# Fitting a nanobody to an aspartate carbamoyltransferase from Sphingomonas

This site posed a mixed chemical problem. Aromatic and aliphatic side chains lay among histidines, glutamines and aspartates, so a binder had to cover greasy surface without leaving the neighboring polar groups short of partners. The target was aspartate carbamoyltransferase from Sphingomonas sp. 28-62-11, possibly just one domain of it, and the binder was a 121-residue nanobody. Nobody measured binding here: every structure and outcome came from a predictive model.

Target sequence: MGFDLDRTLHTFAPKRDGGVLTVTSRDGDARQVESVRGHLEYQAKAFSGGDWANPVQIHGADMPGLAELMAARGKLTVTYRPIARGGKITFVTANTKINAALHQWFEAQNSDHGKHAGH

Starting nanobody: EVQLVESGGGLVQPGGSLRLSCAASGRTFSTRAMGWFRQAPGKGRELVASINWNGGSTYYPDSVEGRFTISRDNAKRMVYLQMNSLRAEDTAVYYCAAVAGRYSFFGFRYWGQGTQVTVSS

Backbone model:
């Protein structure tokens, strides 16, 4: 029912005013692409509404950057867009504390998924 | 790569108890959050317990809180689910699951093959 993470490429790229997350299917399988897009769209909507409950339920509240991100209501814009073979989540904030927290969260993701990232 | 094998399922009377075990192999077990899911016939998979990598944080949905306890033994690479005060609605296949990485955004991505729990008179 979900997608196979081992068959994806993903990047968590920090930016000056936010960050960009991409996930694409290596092989372009239509079911995998649809599953990736559904997951990304769902998570972007949750984050946009200030809802980070899923990461807390799985990992606990001490995930790097999470406390500031949970408190970021109204100061962090989160949008989803489909791309070729996958999806993209764009995070935008003018708040330097929230941006730093986002980059900490991105670094934690990159450390977990570095071997699946594009070269 | 993580391989997960569940055991301890079976038939039990209402009000009874069972303890499920999950043996994990592969790299980085001790850095992964773990969970138990269940799936009753005709229904989707439901998270019933999760535990972070060091056991310091656990989560239970309302339907099982107070009755189920997740625990882990990182030295033995084991995860357990103690199920007490079992009810007919707890009847399901129970799956052990592991996250993709310590803080992974992608959630639970490795699954065992499941063990059947049946609560019946």
């Amino acid at each position: 029912m979900g997608f196979d993470l081992d068959r994806t490429l993903h990047t968590f790229a920090p930016k000056r005013d936010g960050g960009v997350l991409t996930v694409t299917s290596r092989d372009g399988d239509a079911r995998q692409v649809e599953s990736v897009r559904g997951h990304l769209e769902y998570q972007a909507k949750a984050f946009s509404g200030g809802d980070w409950a899923n990461p807390v339920q799985i990992h606990g509240a001490d995930m790097p950057g999470l406390a500031e991100l949970m408190a970021a209501r109204g100061k962090l814009t989160v949008t989803y867009r489909p791309i070729a073979r996958g999806g993209k989540i764009t995070f935008v904030t003018a708040n330097t504390k929230i941006n730093a927290a986002l980059h900490q969260w991105f670094e934690a993701q990159n450390s977990d998924h570095g071997k699946h990232a594009g070269h | 790569e993580v391989q997960l094998v569940e055991s301890g399922g079976g038939l039990v009377q209402p009000g009874g108890s069972l303890r499920l075990s999950c043996a994990a192999s592969g790299r980085t077990f001790s850095t992964r959050a773990m969970g138990w899911f269940r799936q009753a016939p005709g229904k989707g998979r439901e998270l019933v317990a999760s535990i972070n990598w060091n056991g310091g944080s656990t989560y239970y949905p309302d339907s099982v809180e107070g009755r189920f306890t997740i625990s882990r033994d990182n030295a033995k690479r084991m995860v357990y689910l103690q199920m007490n005060s079992l009810r007919a609605e707890d009847t399901a296949v129970y799956y052990c699951a592991a996250v993709a990485g310590r803080y992974s955004f992608f959630g639970f991505r490795y699954w065992g093959q499941g063990t059947q729990v049946t609560v019946s008179s």

Numbering runs sequentially along each chain and follows no antibody scheme. Every change was made in the nanobody, and each candidate was built on, and compared with, the best design so far.

## Candidate 1

The first change was glycine 107 to proline, in CDR3, where the glycine only grazed the target's Ile58. Predicted affinity rose, and the change was kept. Proline packed against target Gly2, Phe3 and His39, and the backbone of binder Phe105 gained a hydrogen bond to His39. The ring probably added contact surface while stiffening the loop.

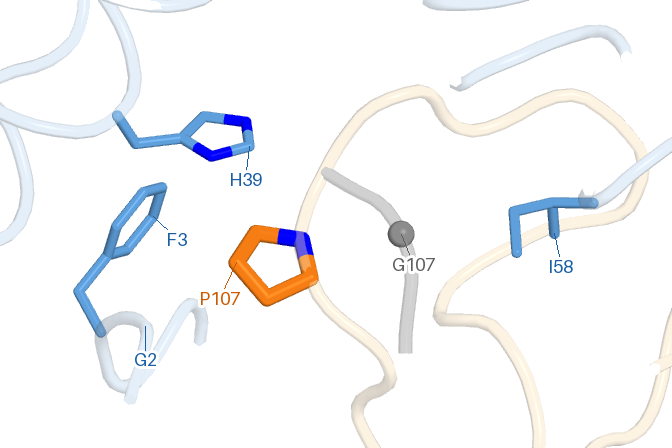
Glycine 107 to proline near target Gly2, Phe3, His39 and Ile58, with the old side chain gray, the new one orange and target residues blue. Dashes in these pictures mark polar contacts in a single prediction; some don't hold up in repeat predictions, and the text doesn't count them.

## Candidate 2

Two CDR3 changes came together: arginine 102 to lysine and arginine 109 to lysine. The first arginine hydrogen-bonded through its backbone to target His59 and Asp112, and the second formed a salt bridge with target Asp6. Predicted binding improved, so both lysines were carried forward. They made the same contacts as the arginines, which left the gain unexplained.

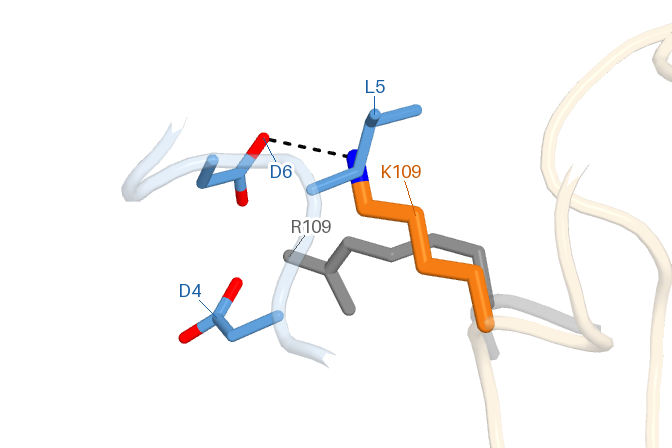
Arginine 109 to lysine beside target Asp4, Leu5 and Asp6.

## Candidate 3

This candidate combined serine 57 to glutamate in CDR2 with proline 107 to aspartate. The serine had brushed target Val56 and Gly60, while the proline rested on Gly2, Phe3 and His39. Predicted affinity fell sharply, and neither change was kept. The model could not place the nanobody reliably. Trading the proline ring for a charge was a plausible cause, though the glutamate may have contributed.

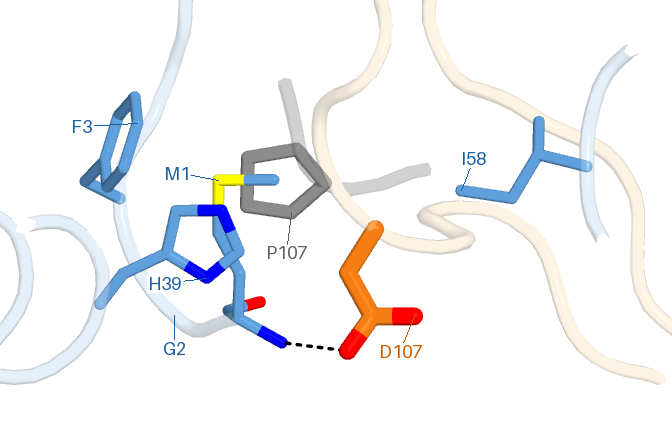
Proline 107 to aspartate near target Gly2, Phe3 and His39.

## Candidate 4

Next came phenylalanine 108 to tyrosine, at a CDR3 position that packed on target Ile58. Predicted affinity was lower, and phenylalanine stayed. Tyrosine still touched Ile58, but binder Phe105 lost its backbone hydrogen bond to target His39. The hydroxyl may have nudged the loop without finding a partner of its own.

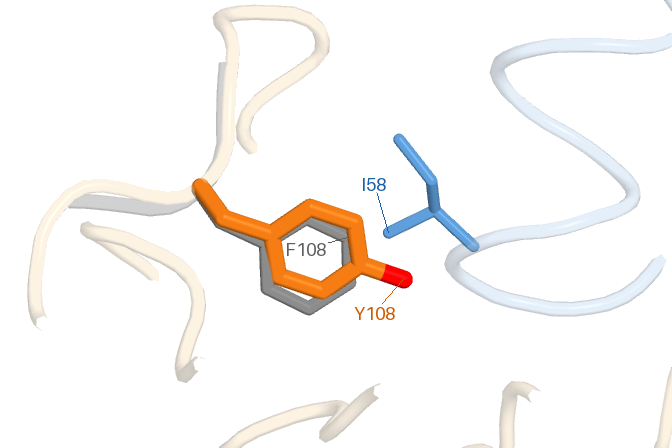
Phenylalanine 108 to tyrosine next to target Ile58.

## Candidate 5

The change was serine 104 to isoleucine. This CDR3 serine hydrogen-bonded to target His113 and, through its backbone, to His59 and Asp112. The predicted effect was strongly negative, and the change was dropped. No dependable pose emerged, perhaps because a branched hydrocarbon crowded a polar spot that had suited a small hydroxyl.

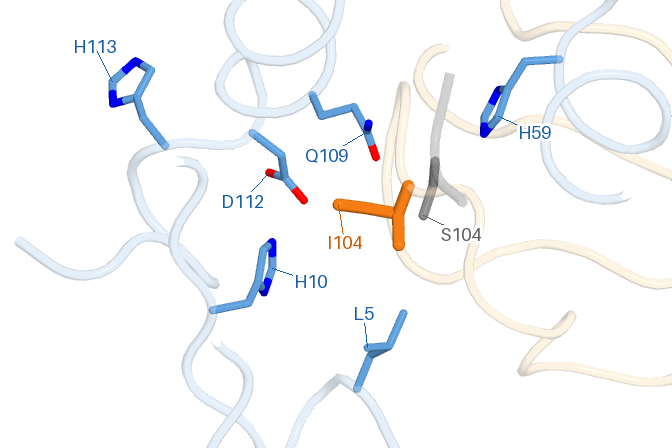
Serine 104 to isoleucine among target His59, Asp112 and His113.

## Candidate 6

Here the change was tyrosine 103 to tryptophan, in CDR3. The tyrosine lay against target Met63, Pro64 and Ala108, with backbone hydrogen bonds to target Gln109 and Asp112. Predicted affinity was higher, making this the best design so far. Tryptophan kept those contacts and also reached target His59, so its broader ring probably covered the patch more fully.

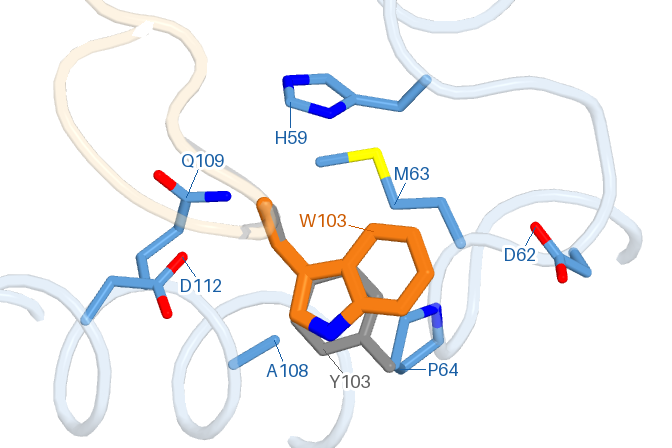
Tyrosine 103 to tryptophan against target His59, Met63, Pro64 and Ala108.

## Candidate 7

This candidate paired glycine 101 to serine with tryptophan 103 to tyrosine, both in CDR3. The glycine had scarcely met target His59 and Asp112, and the tryptophan covered His59, Met63, Pro64 and Ala108. Predicted binding was greatly reduced, and both were discarded.

Serine hydrogen-bonded to target Asp112, but tyrosine no longer reached His59, and binder Phe105 lost its bond to target His39. The drop exceeded the earlier gain from tryptophan, suggesting that the serine carried a cost despite its new bond.

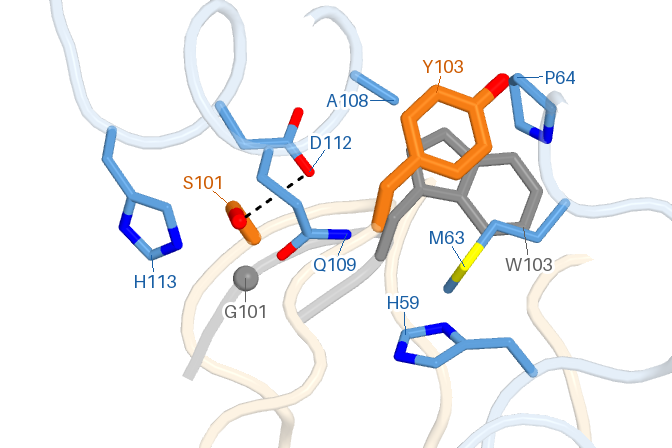
Tryptophan 103 to tyrosine and glycine 101 to serine near target His59, Met63 and Asp112.

## Candidate 8

The same positions took glycine 101 to histidine and tryptophan 103 to leucine, replacing a glycine at the fringe of target Asp112 and a ring spanning His59, Met63, Pro64 and Ala108. Predicted affinity fell steeply, so neither was adopted. The complex had no trustworthy arrangement. Added bulk at 101, lost aromatic surface at 103, or both could have been responsible.

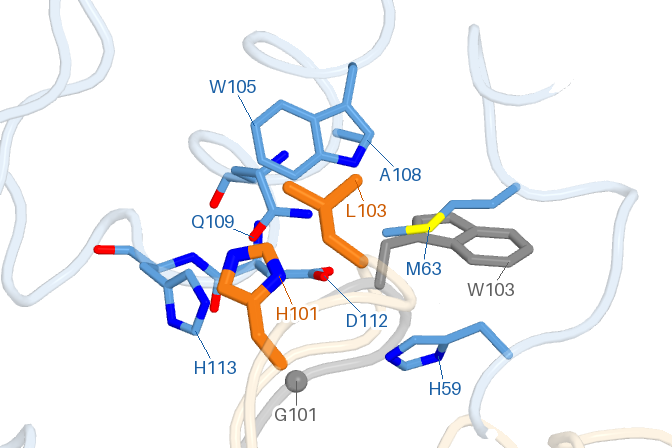
Tryptophan 103 to leucine and glycine 101 to histidine, overlaid on the earlier design's pose, near target His59, Met63 and Asp112.

## Candidate 9

Tryptophan 103 to phenylalanine was tried with lysine 109 to glutamate. The tryptophan had packed on the target patch around His59 and Met63, and the lysine had paired with target Asp6. Predicted affinity was much lower, and the pair was set aside.

Glutamate touched target Leu5 but brought its negative charge close to Asp4 and Asp6, probably causing repulsion. Phenylalanine also missed target His59, and the bond from binder Phe105 to target His39 disappeared, so charge may not have been the only cause.

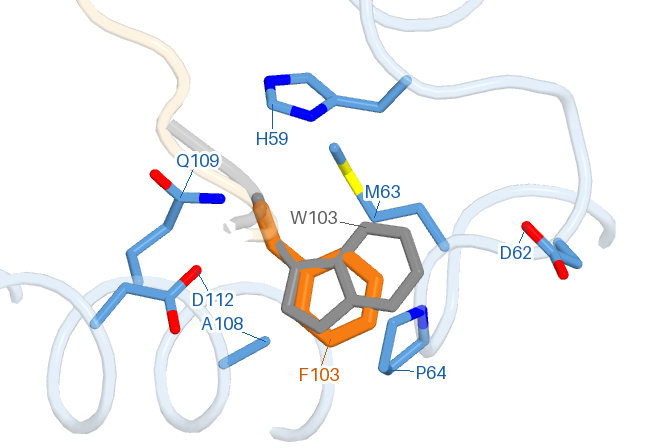
Tryptophan 103 to phenylalanine near target His59, Met63, Pro64 and Ala108.

## Candidate 10

The changes were tyrosine 59 to histidine in CDR2 and valine 99 to leucine in CDR3. The tyrosine leaned on target Gln57, and the valine on target His59. The predicted effect was large and negative, and both original residues remained.

The new histidine still met Gln57, while leucine packed on target Ile58, which binder Ala33 no longer touched. Binder Asn52 gained a hydrogen bond to the target's His59 backbone, and Phe105 gained packing on target Gln109. The longer leucine may have disturbed a close fit, although its effect was not isolated.

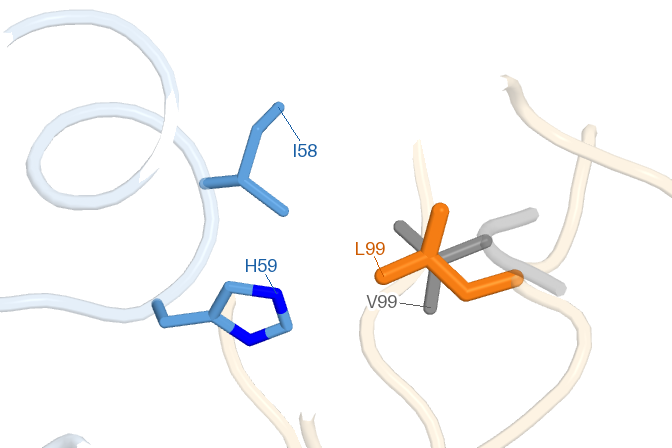
Valine 99 to leucine beside target Ile58 and His59.

## Candidate 11

Valine 99 to phenylalanine was tested alone, again replacing the side chain that rested on target His59. Predicted binding dropped a long way, and valine was retained. The model found no convincing placement. Taken with the leucine result, this suggested little spare room at position 99.

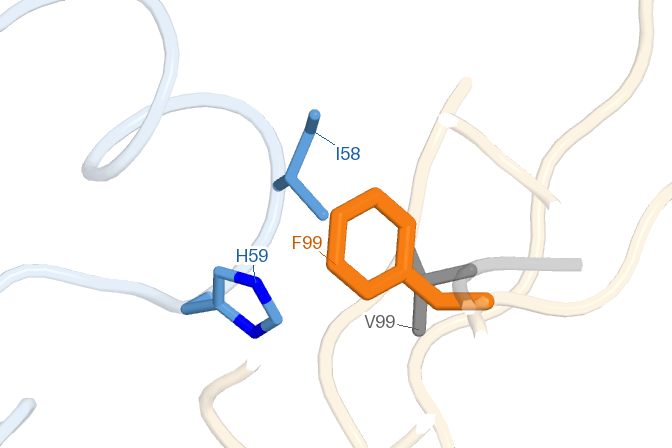
Valine 99 to phenylalanine beside target Ile58 and His59.

## Candidate 12

The next change was phenylalanine 105 to tyrosine. This CDR3 ring sat among the target's Phe12, Leu21, Gln43, Phe47 and Trp105, with backbone hydrogen bonds to target His39 and Gln109. Predicted affinity fell heavily, and the change was abandoned.

Tyrosine occupied the same pocket, but the His39 bond vanished and binder Pro107 came off target Gly2 and Phe3. A hydroxyl pushed into this mostly nonpolar pocket probably displaced the loop.

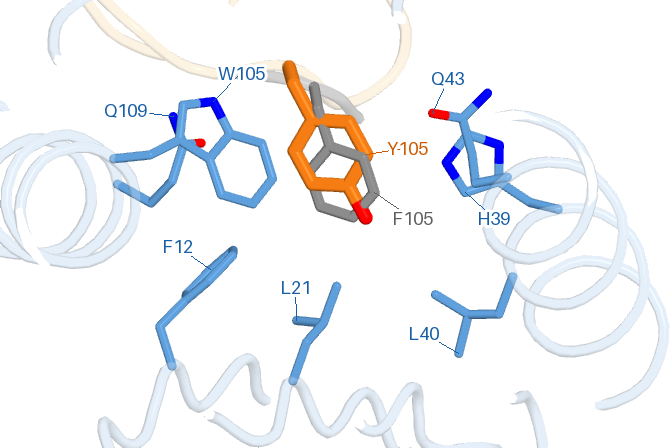
Phenylalanine 105 to tyrosine among target Phe12, Leu21, His39, Gln43 and Trp105.

## Candidate 13

Phenylalanine 108 to isoleucine replaced the ring lying on target Ile58. Predicted binding was reduced, so the best design so far stood. Isoleucine left Ile58 and only skimmed target Met1. Binder Trp111 picked up packing on Met1, but Phe105 lost its bond to target His39. Hydrophobicity alone seemed insufficient without the ring's reach and shape.

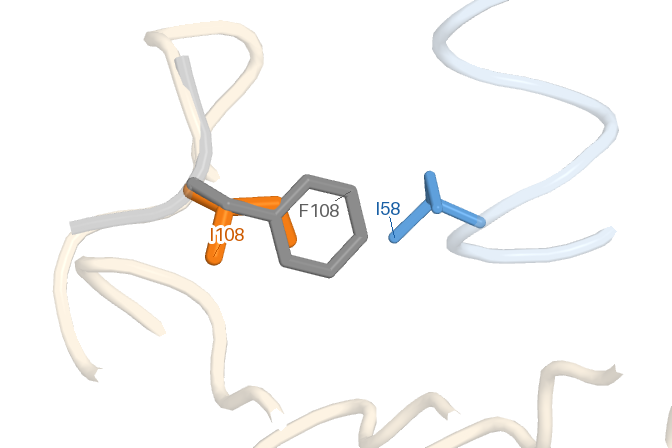
Phenylalanine 108 to isoleucine near target Ile58.

## Candidate 14

This candidate carried tryptophan 103 to isoleucine, at the position covering target His59, Met63, Pro64 and Ala108. Predicted affinity was far lower, and tryptophan stayed. The binding pose became uncertain, likely because a short, branched side chain could not span the same surface.

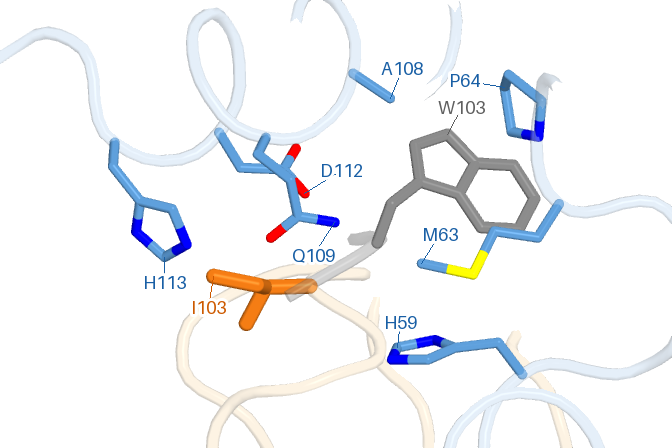
Tryptophan 103 to isoleucine, superimposed on the earlier design's pose, near target His59, Met63, Pro64 and Ala108.

## Candidate 15

In CDR2, tyrosine 59 to leucine replaced the residue packed against target Gln57. Predicted affinity fell markedly, and the change was not kept. The model settled on no reliable complex. A broad, flat ring with a polar tip may have suited the glutamine better than either leucine or the smaller histidine.

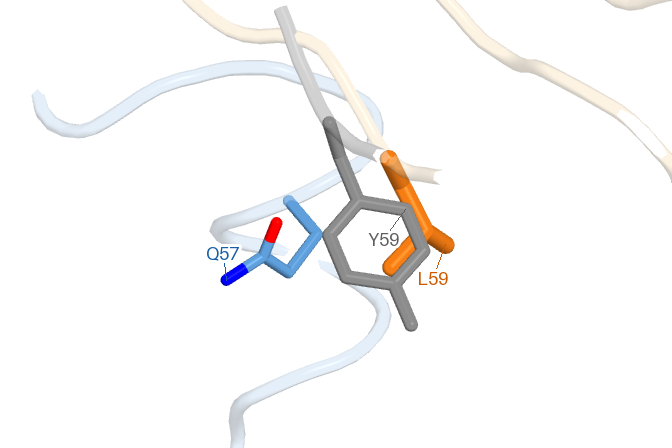
Tyrosine 59 to leucine next to target Gln57.

## Candidate 16

Asparagine 52 to leucine in CDR2 was combined with glycine 101 to asparagine. The original asparagine packed on target His59, and the glycine made glancing contact with His59 and Asp112. Predicted binding was severely reduced, and both changes were dropped. No credible pose remained to interpret. Position 101 may have needed glycine's small size or flexibility, but it was never changed alone.

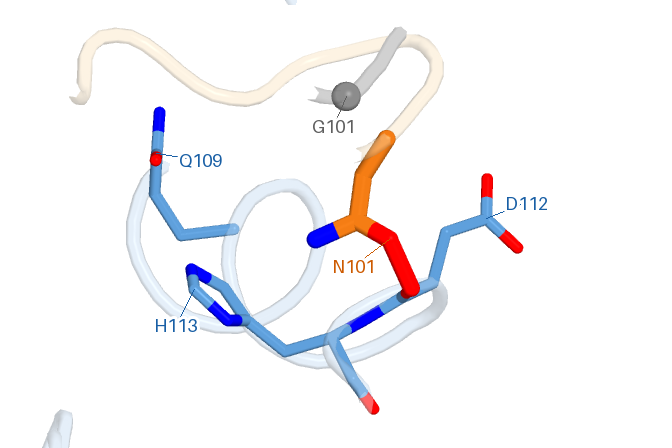
Glycine 101 to asparagine near target Gln109, Asp112 and His113.

## Candidate 17

Phenylalanine 108 to glutamate put an acid in place of the ring on target Ile58. The predicted effect was strongly negative, leaving phenylalanine in place. The nanobody could not be positioned with confidence. Glutamate probably sacrificed nonpolar packing while bringing an unwelcome charge near target Asp4.

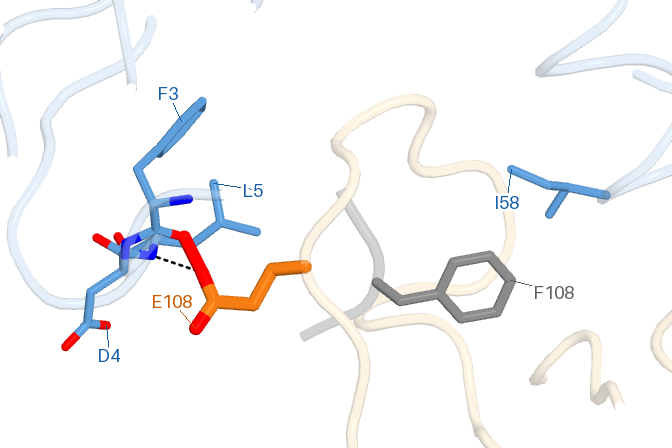
Phenylalanine 108 to glutamate near target Phe3, Asp4, Leu5 and Ile58.

## Candidate 18

This candidate joined phenylalanine 105 to threonine with lysine 109 to glutamine. The phenylalanine had filled the pocket lined by target Phe12, Leu21, Phe47 and Trp105, and the lysine had formed the salt bridge to Asp6. Predicted affinity rose greatly, and both changes entered the best design so far.

Threonine lay against different target residues, packing on Pro55 and Met63 and hydrogen-bonding to Gln109 and, through its own backbone, to Asn54. The new glutamine hydrogen-bonded to target Asp4 and the Leu5 backbone, and also packed on Leu5. Meanwhile, binder Val99 and Lys102 lost contact with target His59, and Trp103 lost its backbone bond to target Gln109. The loop apparently settled into an arrangement with better polar pairing, though neither change could be credited alone.

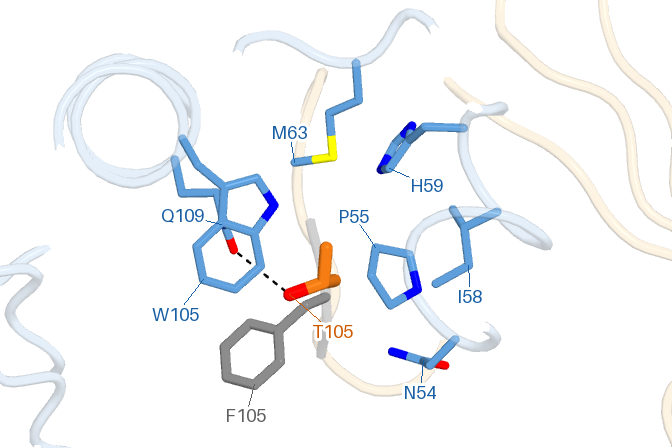
Phenylalanine 105 to threonine among target Asn54, Pro55, Met63 and Gln109.

## Candidate 19

The changes were tryptophan 103 to tyrosine and threonine 105 to phenylalanine. The tryptophan covered target His59, Met63, Pro64 and Ala108, while the threonine contacted Asn54, Pro55, Met63 and Gln109. Predicted affinity was much lower, and neither was carried forward.

Phenylalanine returned to its pocket, and binder Val99 and Lys102 regained target His59, but tyrosine did not reach that histidine. The binder's Gln109 was still present, so it could not sustain the gain by itself. Threonine probably mattered, although the simultaneous loss of tryptophan blurred the comparison.

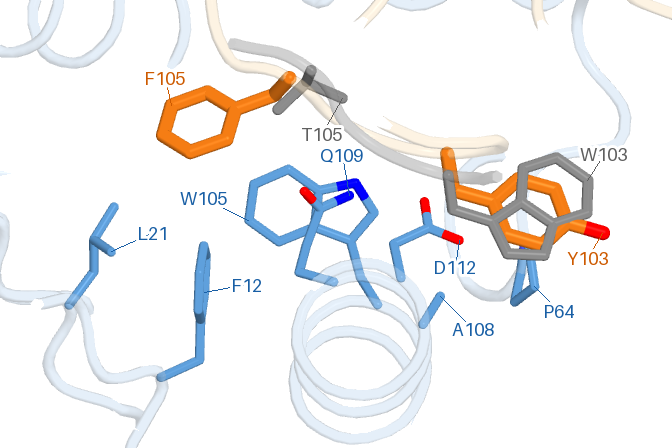
Threonine 105 to phenylalanine and tryptophan 103 to tyrosine near target Phe12, Leu21, Pro64 and Trp105.

## What the predictions favored

Candidate 18 was the best overall, with a confidently modeled interface and far higher predicted affinity than the starting nanobody. It differed from the start at Lys102, Trp103, Thr105, Pro107 and Gln109.

Final sequence: EVQLVESGGGLVQPGGSLRLSCAASGRTFSTRAMGWFRQAPGKGRELVASINWNGGSTYYPDSVEGRFTISRDNAKRMVYLQMNSLRAEDTAVYYCAAVAGKWSTFPFQYWGQGTQVTVSS

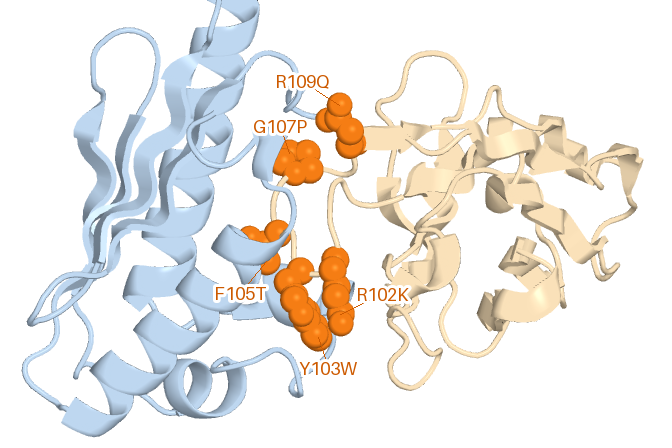
The whole final complex, with the target pale blue, the nanobody pale orange and side chains that differ from the start shown as orange spheres.

CDR3 carried most of the interface. The predictions favored a broad tryptophan at 103 over target His59, Met63, Pro64 and Ala108, proline at 107 against Gly2, Phe3 and His39, and phenylalanine at 108 on Ile58. Binder Phe106 packed on target Phe3, Leu5, His10, Phe12 and Val23, but was never varied. In CDR2, tyrosine at 59 was preferred against target Gln57.

Between these rings, the model favored small residues: valine at 99, serine at 104 and, less certainly, glycine at 101. It also preferred neutral hydrogen-bonding residues at 105 and 109, with threonine and glutamine tested as a pair, over a filled aromatic pocket and a salt bridge.

The predictions argued against extra bulk at 99 or 104, smaller side chains at 103, and tyrosine at 105 or 108. They also disfavored acidic residues at 107 to 109, near the target's N-terminal stretch with Asp4 and Asp6, most clearly at 108, where the acid was tested alone.